# Reading a minibinder's interface with TerY

Target, the bacterial tellurium resistance protein TerY: MHRRLPIYLLIDTSYSMMGEPIEAVQNGLDSLVSALHRDPQALETAYLSIIEFNNDAKQLEPLKELSEFQTPILQVNGMTSMGAALSLLVDCIQKEVLASNRRDWRPMVFLFTDGMANDNLQQGIDKLKTIKTGTFVACAAGPSADTKELLKITEAVVKLDETDSASIAAFFKWVSSSISVSSQKVEQGNESNGLDDLPPPPPEINIIDLSKK

Starting minibinder, 94 residues: MTREEILRIVREIKESDKELEALGVPPPRSMYGLYGALKRLFAEGESMSDETLAEGIRILRDNAEFIRAFVRNAPEGDPFKRFFKRLLEILERH

Modelled complex:
């Protein structure tokens, strides 16, 4: 079986991430890749890409199989161009997934931000609606991130109340587990859709469900 | 610039932040990144590496023109106008 499970990580690298948060994200990504390397199902099935966003958005790693993936170096810069990140995500999915002729599973997306968009977010959202993804999780980290803004992107919004090393590590560990579970599900012919199809998050992560009530 | 000089700058700016903390108002959206970096420096500066402290000061200096534009355009009643004006004065001395 050669159907890929594409995974896109969108990482906020704006100035407010300086110090402990960006170091924790760097370590969390390293740990996530390490854990997935020890997961035979994920190694065979999951393909990973990283998009950073600050003053603009840049794909740091194109969509790669885990055996070839190297965690990029993250550096803080600029503001929070979340709309640009969504627009680039769509371009990457169109080029790397939809145009591939590999009959890929719908890509999973994990977005991590500690702030609010300072660009045209709605334009990014409108572009995102032109494609279909699998589970799209948006994480609002810390007091400055706006869960209401993220709910415009996806109903699968989680809150990380702190941006300390332990909390960020817990988030990336949960992402790793979510990828592992989803790679097993696609092996059985099933896709993950929404938070209900993922492992329960640890206590550091709170699920936001404002859209239902 | 030495570690001690950087920490002195951070402490001077932090002194100006006491007024904003007392008011409890969020920064304008355009300043979230810069103000977020400042709050990190205020809380964690003494435990940061020399490299991270230098990066913090470089971020402020690289954005001096943006901060000046914010100060020019902010309403007179905006407490962040006074804070960032003071920040520019502190950076200019060093």
């Amino acid at each position: 079986m050669h159907r890929r499970l594409p995974i896109y990580l969108l990482i906020d690298t704006s100035y407010s991430m300086m110090g402990e948060p960006i170091e924790a994200v760097q370590n969390g990504l390293d740990s996530l890749v390490s854990a997935l390397h020890r997961d035979p199902q994920a190694l065979e099935t999951a393909y990973l890409s990283i998009i950073e966003f600050n003053n603009d958005a840049k794909q740091l790693e194109p969509l790669k199989e885990l055996s070839e993936f190297q965690t990029p170096i993250l550096q803080v810069n600029g503001m929070t161009s979340m709309g640009a990140a969504l627009s680039l995500l769509v371009d990457c999915i169109q080029k790397e997934v939809l145009a591939s002729n590999r009959r890929d599973w719908r890509p999973m997306v994990f977005l991590f931000t500690d702030g609010m968009a300072n660009d045209n977010l709605q334009q990014g959202i409108d572009k995102l609606k032109t494609i279909k993804t699998g589970t799209f999780v948006a994480c609002a980290a810390g007091p400055s991130a706006d869960t209401k803004e993220l709910l415009k992107i996806t109903e699968a919004v989680v809150k990380l109340d702190e941006t300390d090393s332990a909390s960020i590590a817990a988030f990336f560990k949960w992402v790793s587990s979510s990828i592992s579970v989803s790679s097993q599900k696609v092996e059985q012919g099933n896709e993950s859709n929404g938070l209900d199809d993922l492992p329960p998050p640890p206590p550091e992560i709170n699920i936001i469900d404002l859209s239902k009530k | 610039m030495t570690r001690e000089e950087i920490l002195r700058i951070v402490r001077e700016i932090k002194e100006s932040d006491k007024e904003l903390e007392a008011l409890g108002v969020p920064p304008p959206r355009s300043m979230y990144g810069l103000y977020g970096a400042l709050k990190r420096l205020f809380a964690e500066g003494e435990s940061m590496s020399d490299e991270t402290l230098a990066e913090g000061i470089r971020i402020l200096r690289d954005n001096a023109e943006f901060i000046r534009a914010f100060v020019r355009n902010a309403p007179e009643g905006d407490p962040f106008k006074r804070f960032f004006k003071r920040l520019l004065e502190i950076l200019e001395r060093h």

The site offers greasy surfaces at target Tyr15, Met18, Pro21, Met79 and Met116, among polar groups such as Ser16, Glu20 and Glu149. The binder faces it mainly with helices 2 and 3. Each variant is compared with the parent sequence, the best design up to that point. All structures and outcomes here are computed, and none has been checked in the laboratory.

## Arg40 to Gln, Glu55 to Asp

What follows from a neutral amide in helix 2 and a shorter acid in helix 3?

Prediction: The variant is far less likely to bind, by the model, and is dropped. Binder Arg40 hydrogen-bonds to the backbone of target Ser16 and Met18 and lies against Met18 and Pro21, whereas binder Glu55 only grazes target Val76. Losing the arginine seems the likelier cause, but the variant has no reliable placement to inspect.

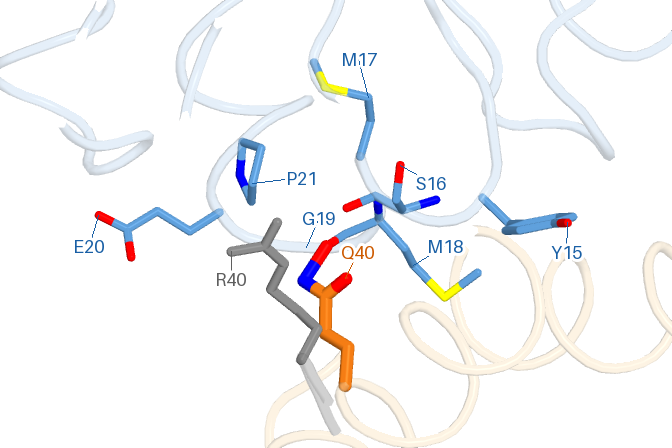
Arg40 to Gln near target Ser16, Met18 and Pro21, with the old side chain gray, the new one orange and target residues blue. Throughout, dashed lines are the polar contacts of just the one model drawn; the text counts only contacts that most of the models share.

## Gly33 to Thr

What does a small, branched side chain do at this glycine in helix 2?

Prediction: It is expected to enhance affinity. Glycine scarcely reaches the target, while threonine nestles against target Ser14, Tyr15 and Met79 and hydrogen-bonds to Thr80. Its methyl and hydroxyl groups appear to suit this partly greasy, partly polar spot, although binder Ala37 loses contact with target Met18. Thr33 enters the parent sequence.

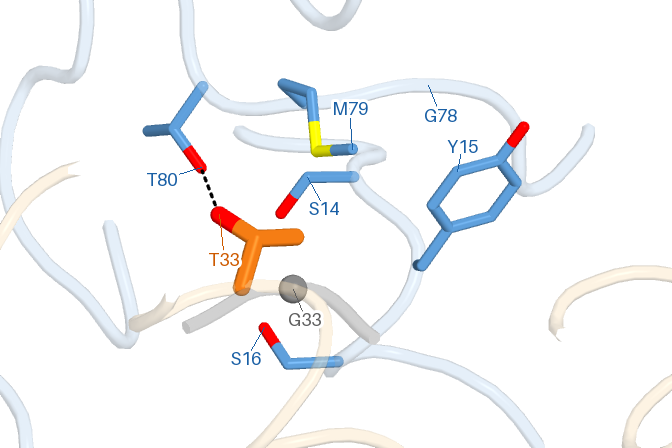
Gly33 to Thr beside target Ser14, Tyr15, Met79 and Thr80.

## Tyr32 to Val, Glu55 to Gln, Phe66 to Tyr

How does the binder fare when helix 2 sheds a ring and helix 3 loses a charge and gains a hydroxyl?

Prediction: It ranks higher, and all three replacements carry forward. Like their predecessors, binder Val32 rests on target Met116 and binder Tyr66 on target Met79. Binder Gln55 only skims target Met18 and Val76. Such similar contacts neither explain the gain nor single out a replacement.

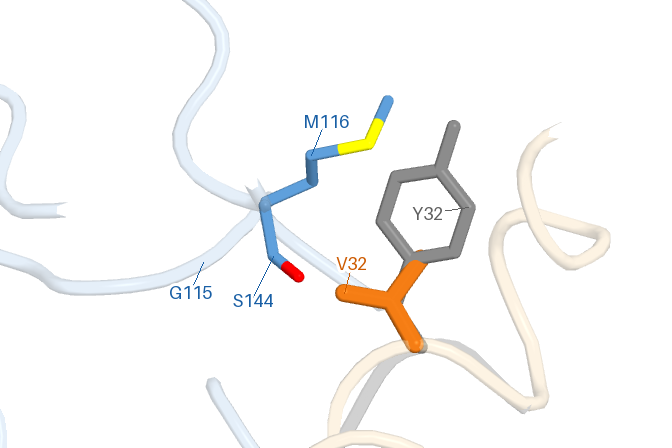
Tyr32 to Val beside target Met116.

## Arg29 to Pro, Thr33 to Glu, Glu44 to Ser

What if helix 2 takes on a proline, a glutamate and a serine together?

Prediction: This variant comes out behind. Binder Pro29 lacks the arginine's salt bridge to target Glu149 and its hydrogen bond to the Ala117 backbone. Binder Glu33 hydrogen-bonds to target Ser14, Ser16 and Thr80 but brings negative charge near Asp12 and Asp114. Binder Ser44 makes no lasting contact. Repulsion and lost interactions may outweigh the new hydrogen bonds, and the parent sequence stays.

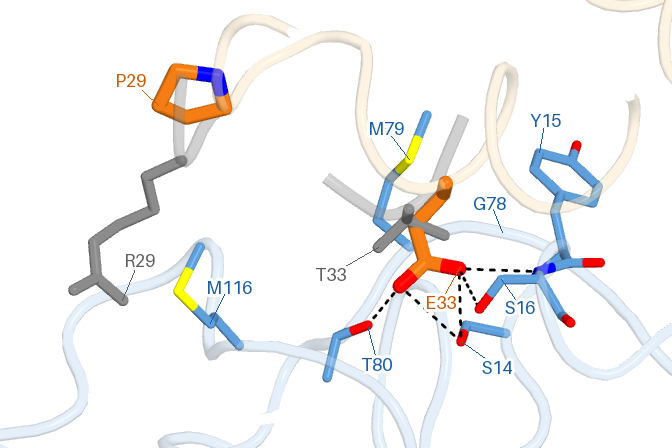
Thr33 to Glu and Arg29 to Pro, with target Ser14, Ser16, Thr80 and Met116.

## Val32 to Thr, Arg40 to Trp, Asn63 to Trp

How does the interface respond to two large rings and an added hydroxyl?

Prediction: The variant ranks far lower and is set aside, with no trustworthy bound structure. In the parent sequence, Val32 touches target Met116, binder Arg40 hydrogen-bonds to target Thr163, and binder Asn63 to target Tyr15. Tryptophans could disrupt those bonds or crowd the site, but the three effects cannot be separated.

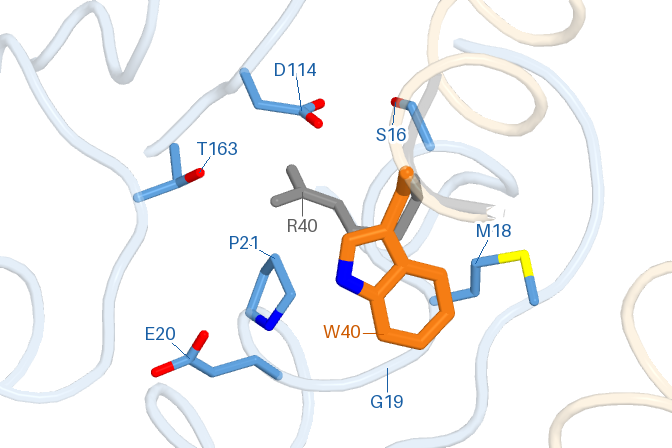
Arg40 to Trp, overlaid on the parent sequence's pose, near target Met18, Pro21 and Thr163.

## Ser30 to His

Does a larger polar side chain here in helix 2 matter?

Prediction: Expected affinity is essentially unchanged. Serine has no stable target contact, and histidine only brushes target Asn118, which suggests a peripheral position. The parent sequence keeps Ser30.

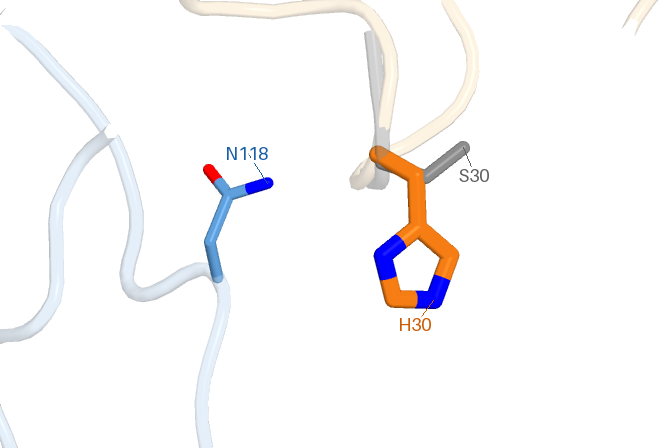
Ser30 to His near target Asn118.

## Arg40 to Thr

What happens when this long, charged side chain becomes short and neutral, with nothing else altered?

Prediction: The variant is predicted to bind much more weakly. Arginine stretches across target Met18 and Pro21 and hydrogen-bonds to Thr163, while threonine manages only a glancing contact with target Ser16. This replacement isolates the value of binder Arg40, probably its reach and its hydrogen-bonding tip, and the arginine stays.

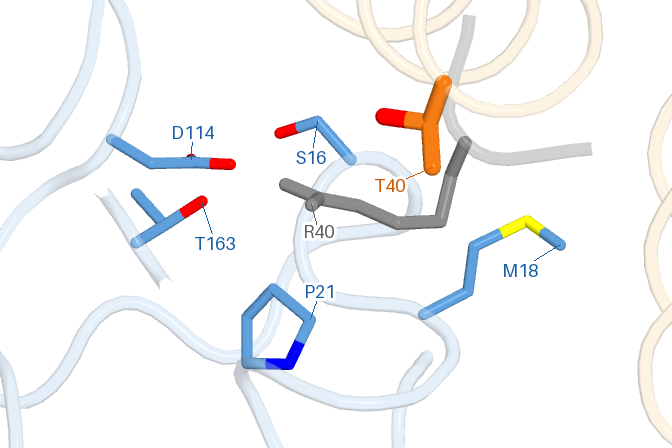
Arg40 to Thr among target Ser16, Met18, Pro21 and Thr163.

## Ile6 to Arg, Glu44 to Lys

What comes of adding positive charge to helices 1 and 2?

Prediction: The variant comes out ahead and becomes the parent sequence. Neither new residue holds a steady target contact, but binder Glu44 sits near the similarly charged target Glu20, so lysine plausibly relieves repulsion. Elsewhere, binder Arg29 gains contact with target Asn118, and binder Met48 leaves target Met18. A contribution from binder Arg6 cannot be excluded.

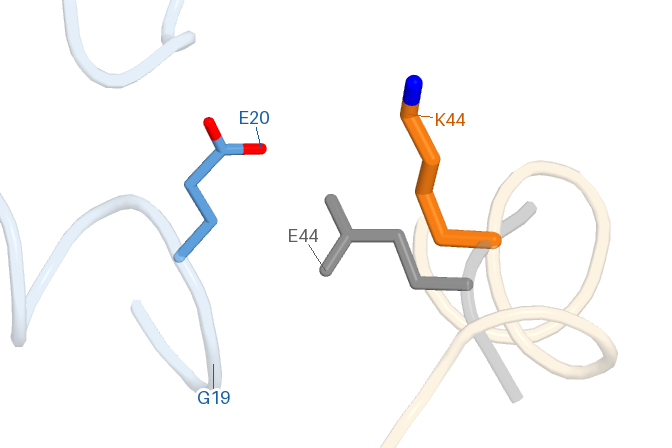
Glu44 to Lys near target Gly19 and Glu20.

## Val32 to Leu, Leu41 to Gln

Suppose one greasy residue in helix 2 grows and another turns polar: what then?

Prediction: By the model, binding becomes much less likely, and neither replacement is kept. Binder Val32 lies on target Met116, and binder Leu41 on target Met18. Glutamine may be a poor partner for methionine, or the larger leucine may fit badly; without a dependable modelled complex, both remain guesses.

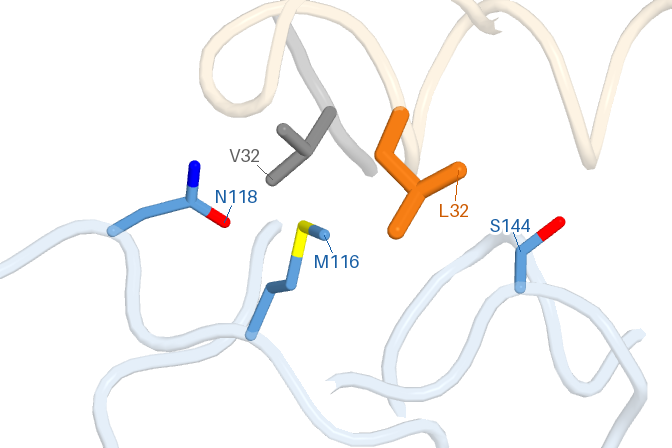
Val32 to Leu near target Met116 and Asn118.

## Thr33 to Ile, Tyr66 to Asp

What is the effect of a purely greasy residue at binder position 33 and an acid at 66?

Prediction: The pair is expected to reduce affinity sharply and is discarded. Isoleucine still meets target Tyr15, Met79 and Thr80, but has no hydroxyl to bond with Thr80. Aspartate gives up the ring's contact with target Met79, and binder Arg29 loses its packing against target Ala117 and Asn118. Any of these losses could contribute.

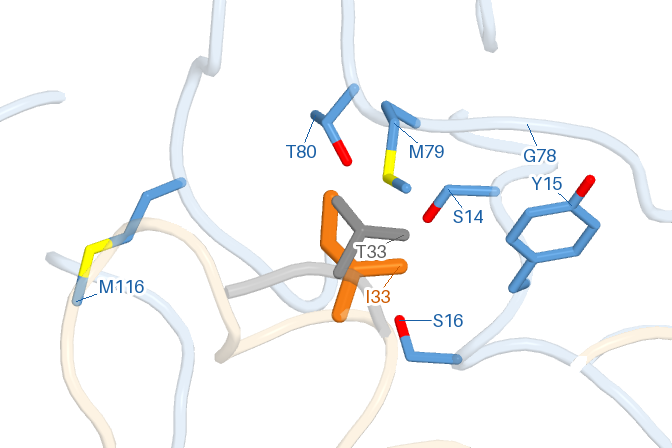
Thr33 to Ile beside target Tyr15, Met79 and Thr80.

## Arg40 to Pro, Thr52 to Glu

Where do a proline in helix 2 and an acid in helix 3 leave the design?

Prediction: It falls far behind the parent sequence, which stands. The model cannot place the variant with confidence. Proline removes the arginine side chain and may distort the helix. Binder Thr52 lies just within reach of target Gly19 and Glu23, so glutamate there might add repulsion.

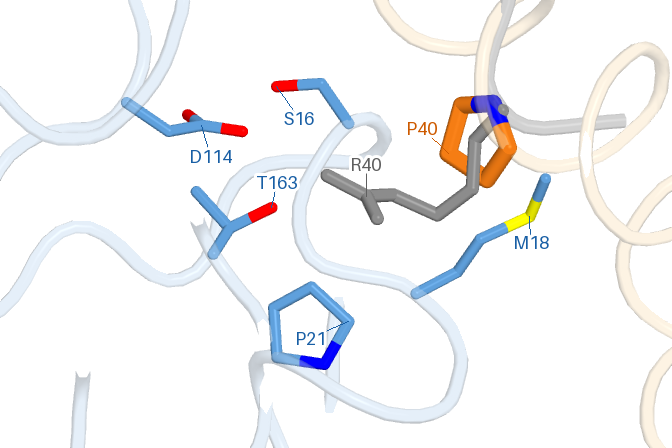
Arg40 to Pro, overlaid on the parent sequence's pose, near target Ser16, Met18 and Pro21.

## Thr33 to Asp, Tyr66 to Glu

How do acids fare at both of these binder positions?

Prediction: Weaker binding is predicted, so neither is adopted. Aspartate hydrogen-bonds to target Ser14 and Thr80, but no longer packs against Tyr15 and sits near the negative Asp114. Glutamate hardly reaches target Met79. Once more, hydrogen bonds may fail to repay repulsion and lost packing.

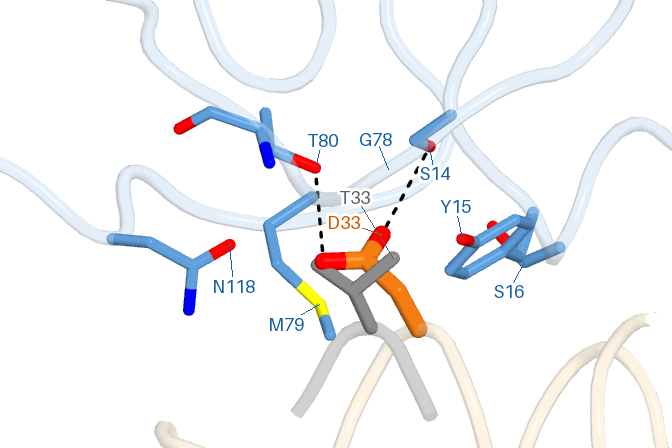
Thr33 to Asp beside target Ser14, Met79 and Thr80.

## Gly56 to Asp

What does this glycine in helix 3 gain or lose by acquiring a side chain?

Prediction: The variant ranks much lower, and the glycine remains. It makes only faint contact with target Met18, and with aspartate no convincing complex emerges. Perhaps there is too little room, or a charge is costly beside the greasy methionine.

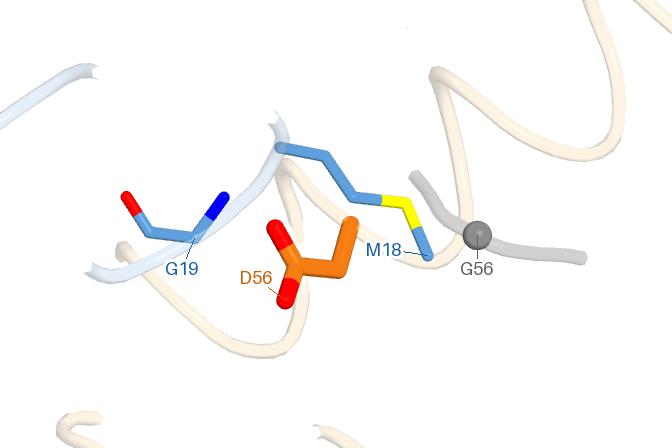
Gly56 to Asp near target Met18 and Gly19.

## Thr33 to Phe

How does an aromatic ring compare with threonine here?

Prediction: The ring is expected to reduce affinity. It contacts target Tyr15, Gly78 and Met79, and the residue's backbone bonds to that of target Ser16, but the hydrogen bond to target Thr80 disappears. Nearby contacts also shift, with binder Arg29 replacing Val32 against target Met116. The bulk seems to alter how helix 2 sits, and binder Thr33 is retained.

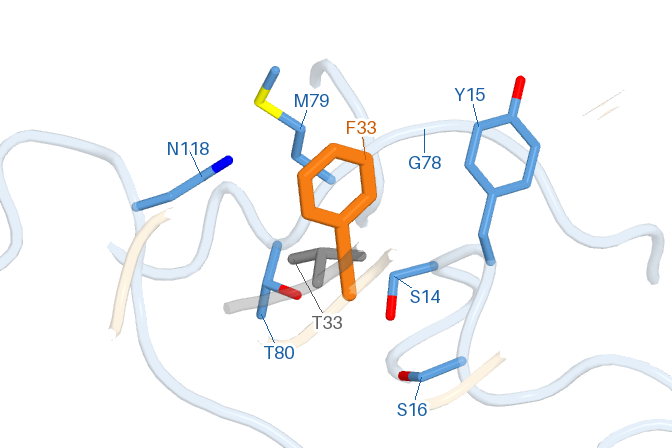
Thr33 to Phe beside target Tyr15, Gly78 and Met79.

## Asn63 to Pro, Tyr66 to Glu

What happens with a proline and an acid about a turn apart in helix 3?

Prediction: The model makes this variant less likely to bind, leaving the parent sequence in place. Proline still touches target Tyr15 but lacks asparagine's hydrogen bond, and glutamate loses hold of target Met79. Binder Leu34 also parts from both target residues, suggesting a wider loosening of this patch.

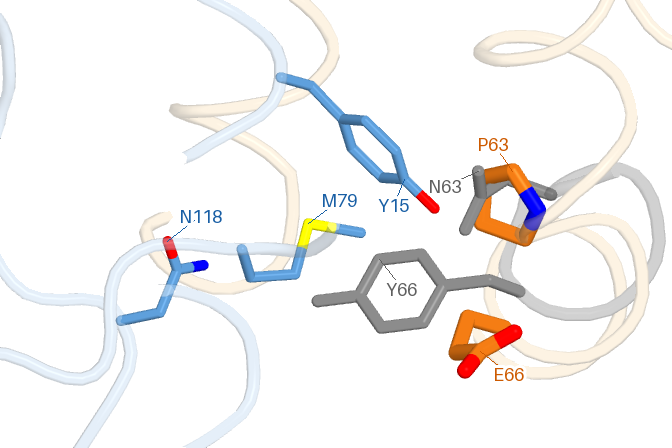
Asn63 to Pro and Tyr66 to Glu near target Tyr15 and Met79.

## Arg40 to His, Gln55 to Trp

What results from putting rings at these positions in helices 2 and 3?

Prediction: The variant comes out far behind and is not kept. Histidine preserves packing with target Met18 and Pro21 and bonds to the Met18 backbone, but arginine's hydrogen bonds to target Ser16 and Thr163 are gone. Tryptophan adds packing against target Met18 and Val76, apparently without compensating, though its own effect is unknown.

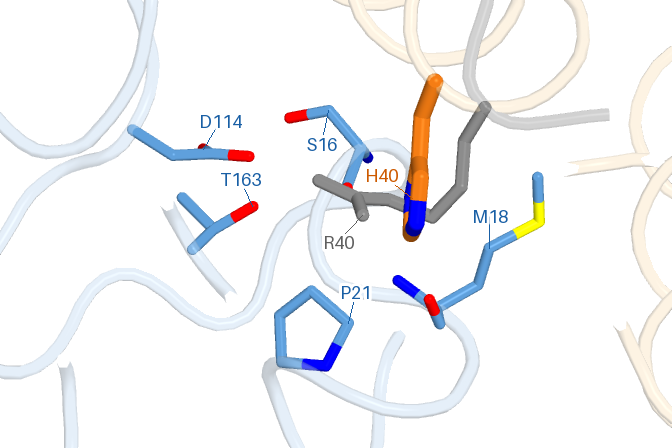
Arg40 to His among target Ser16, Met18, Pro21 and Thr163.

## What TerY asks of a binder

The best design overall is: MTREERLRIVREIKESDKELEALGVPPPRSMVTLYGALKRLFAKGESMSDETLAQGIRILRDNAEYIRAFVRNAPEGDPFKRFFKRLLEILERH

It carries Ile6 to Arg, Tyr32 to Val, Gly33 to Thr, Glu44 to Lys, Glu55 to Gln and Phe66 to Tyr. It ranks far higher than the starting design, and its interface is modelled with confidence.

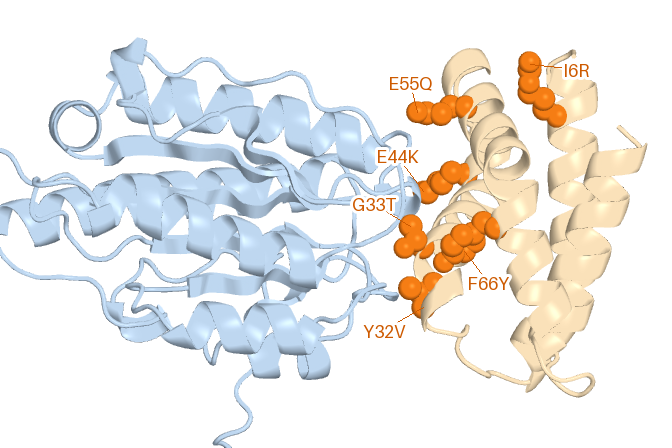
The final complex, with the target pale blue, the binder pale orange and side chains that differ from the start as orange spheres.

The predictions most clearly favor two residues in binder helix 2: a long arginine at 40, spanning target Met18 and Pro21 and bonding to Ser16 and Thr163, and a compact, neutral threonine at 33, combining packing with a hydrogen bond to target Thr80.

With support only from combined replacements, they also favor greasy binder residues at 32 and 41, a hydrogen-bonding asparagine at 63, an aromatic ring at 66, and lysine over glutamate at 44. Binder Arg29 lies against target Ala117 and Asn118, while binder Leu34, Ala37 and Ile59, never varied, gather around target Tyr15.

The predictions argue against giving up binder Arg40, against phenylalanine at 33 and against aspartate at 56. Less directly, they discourage acids at binder positions 33 and 66 and prolines in the contacting helices.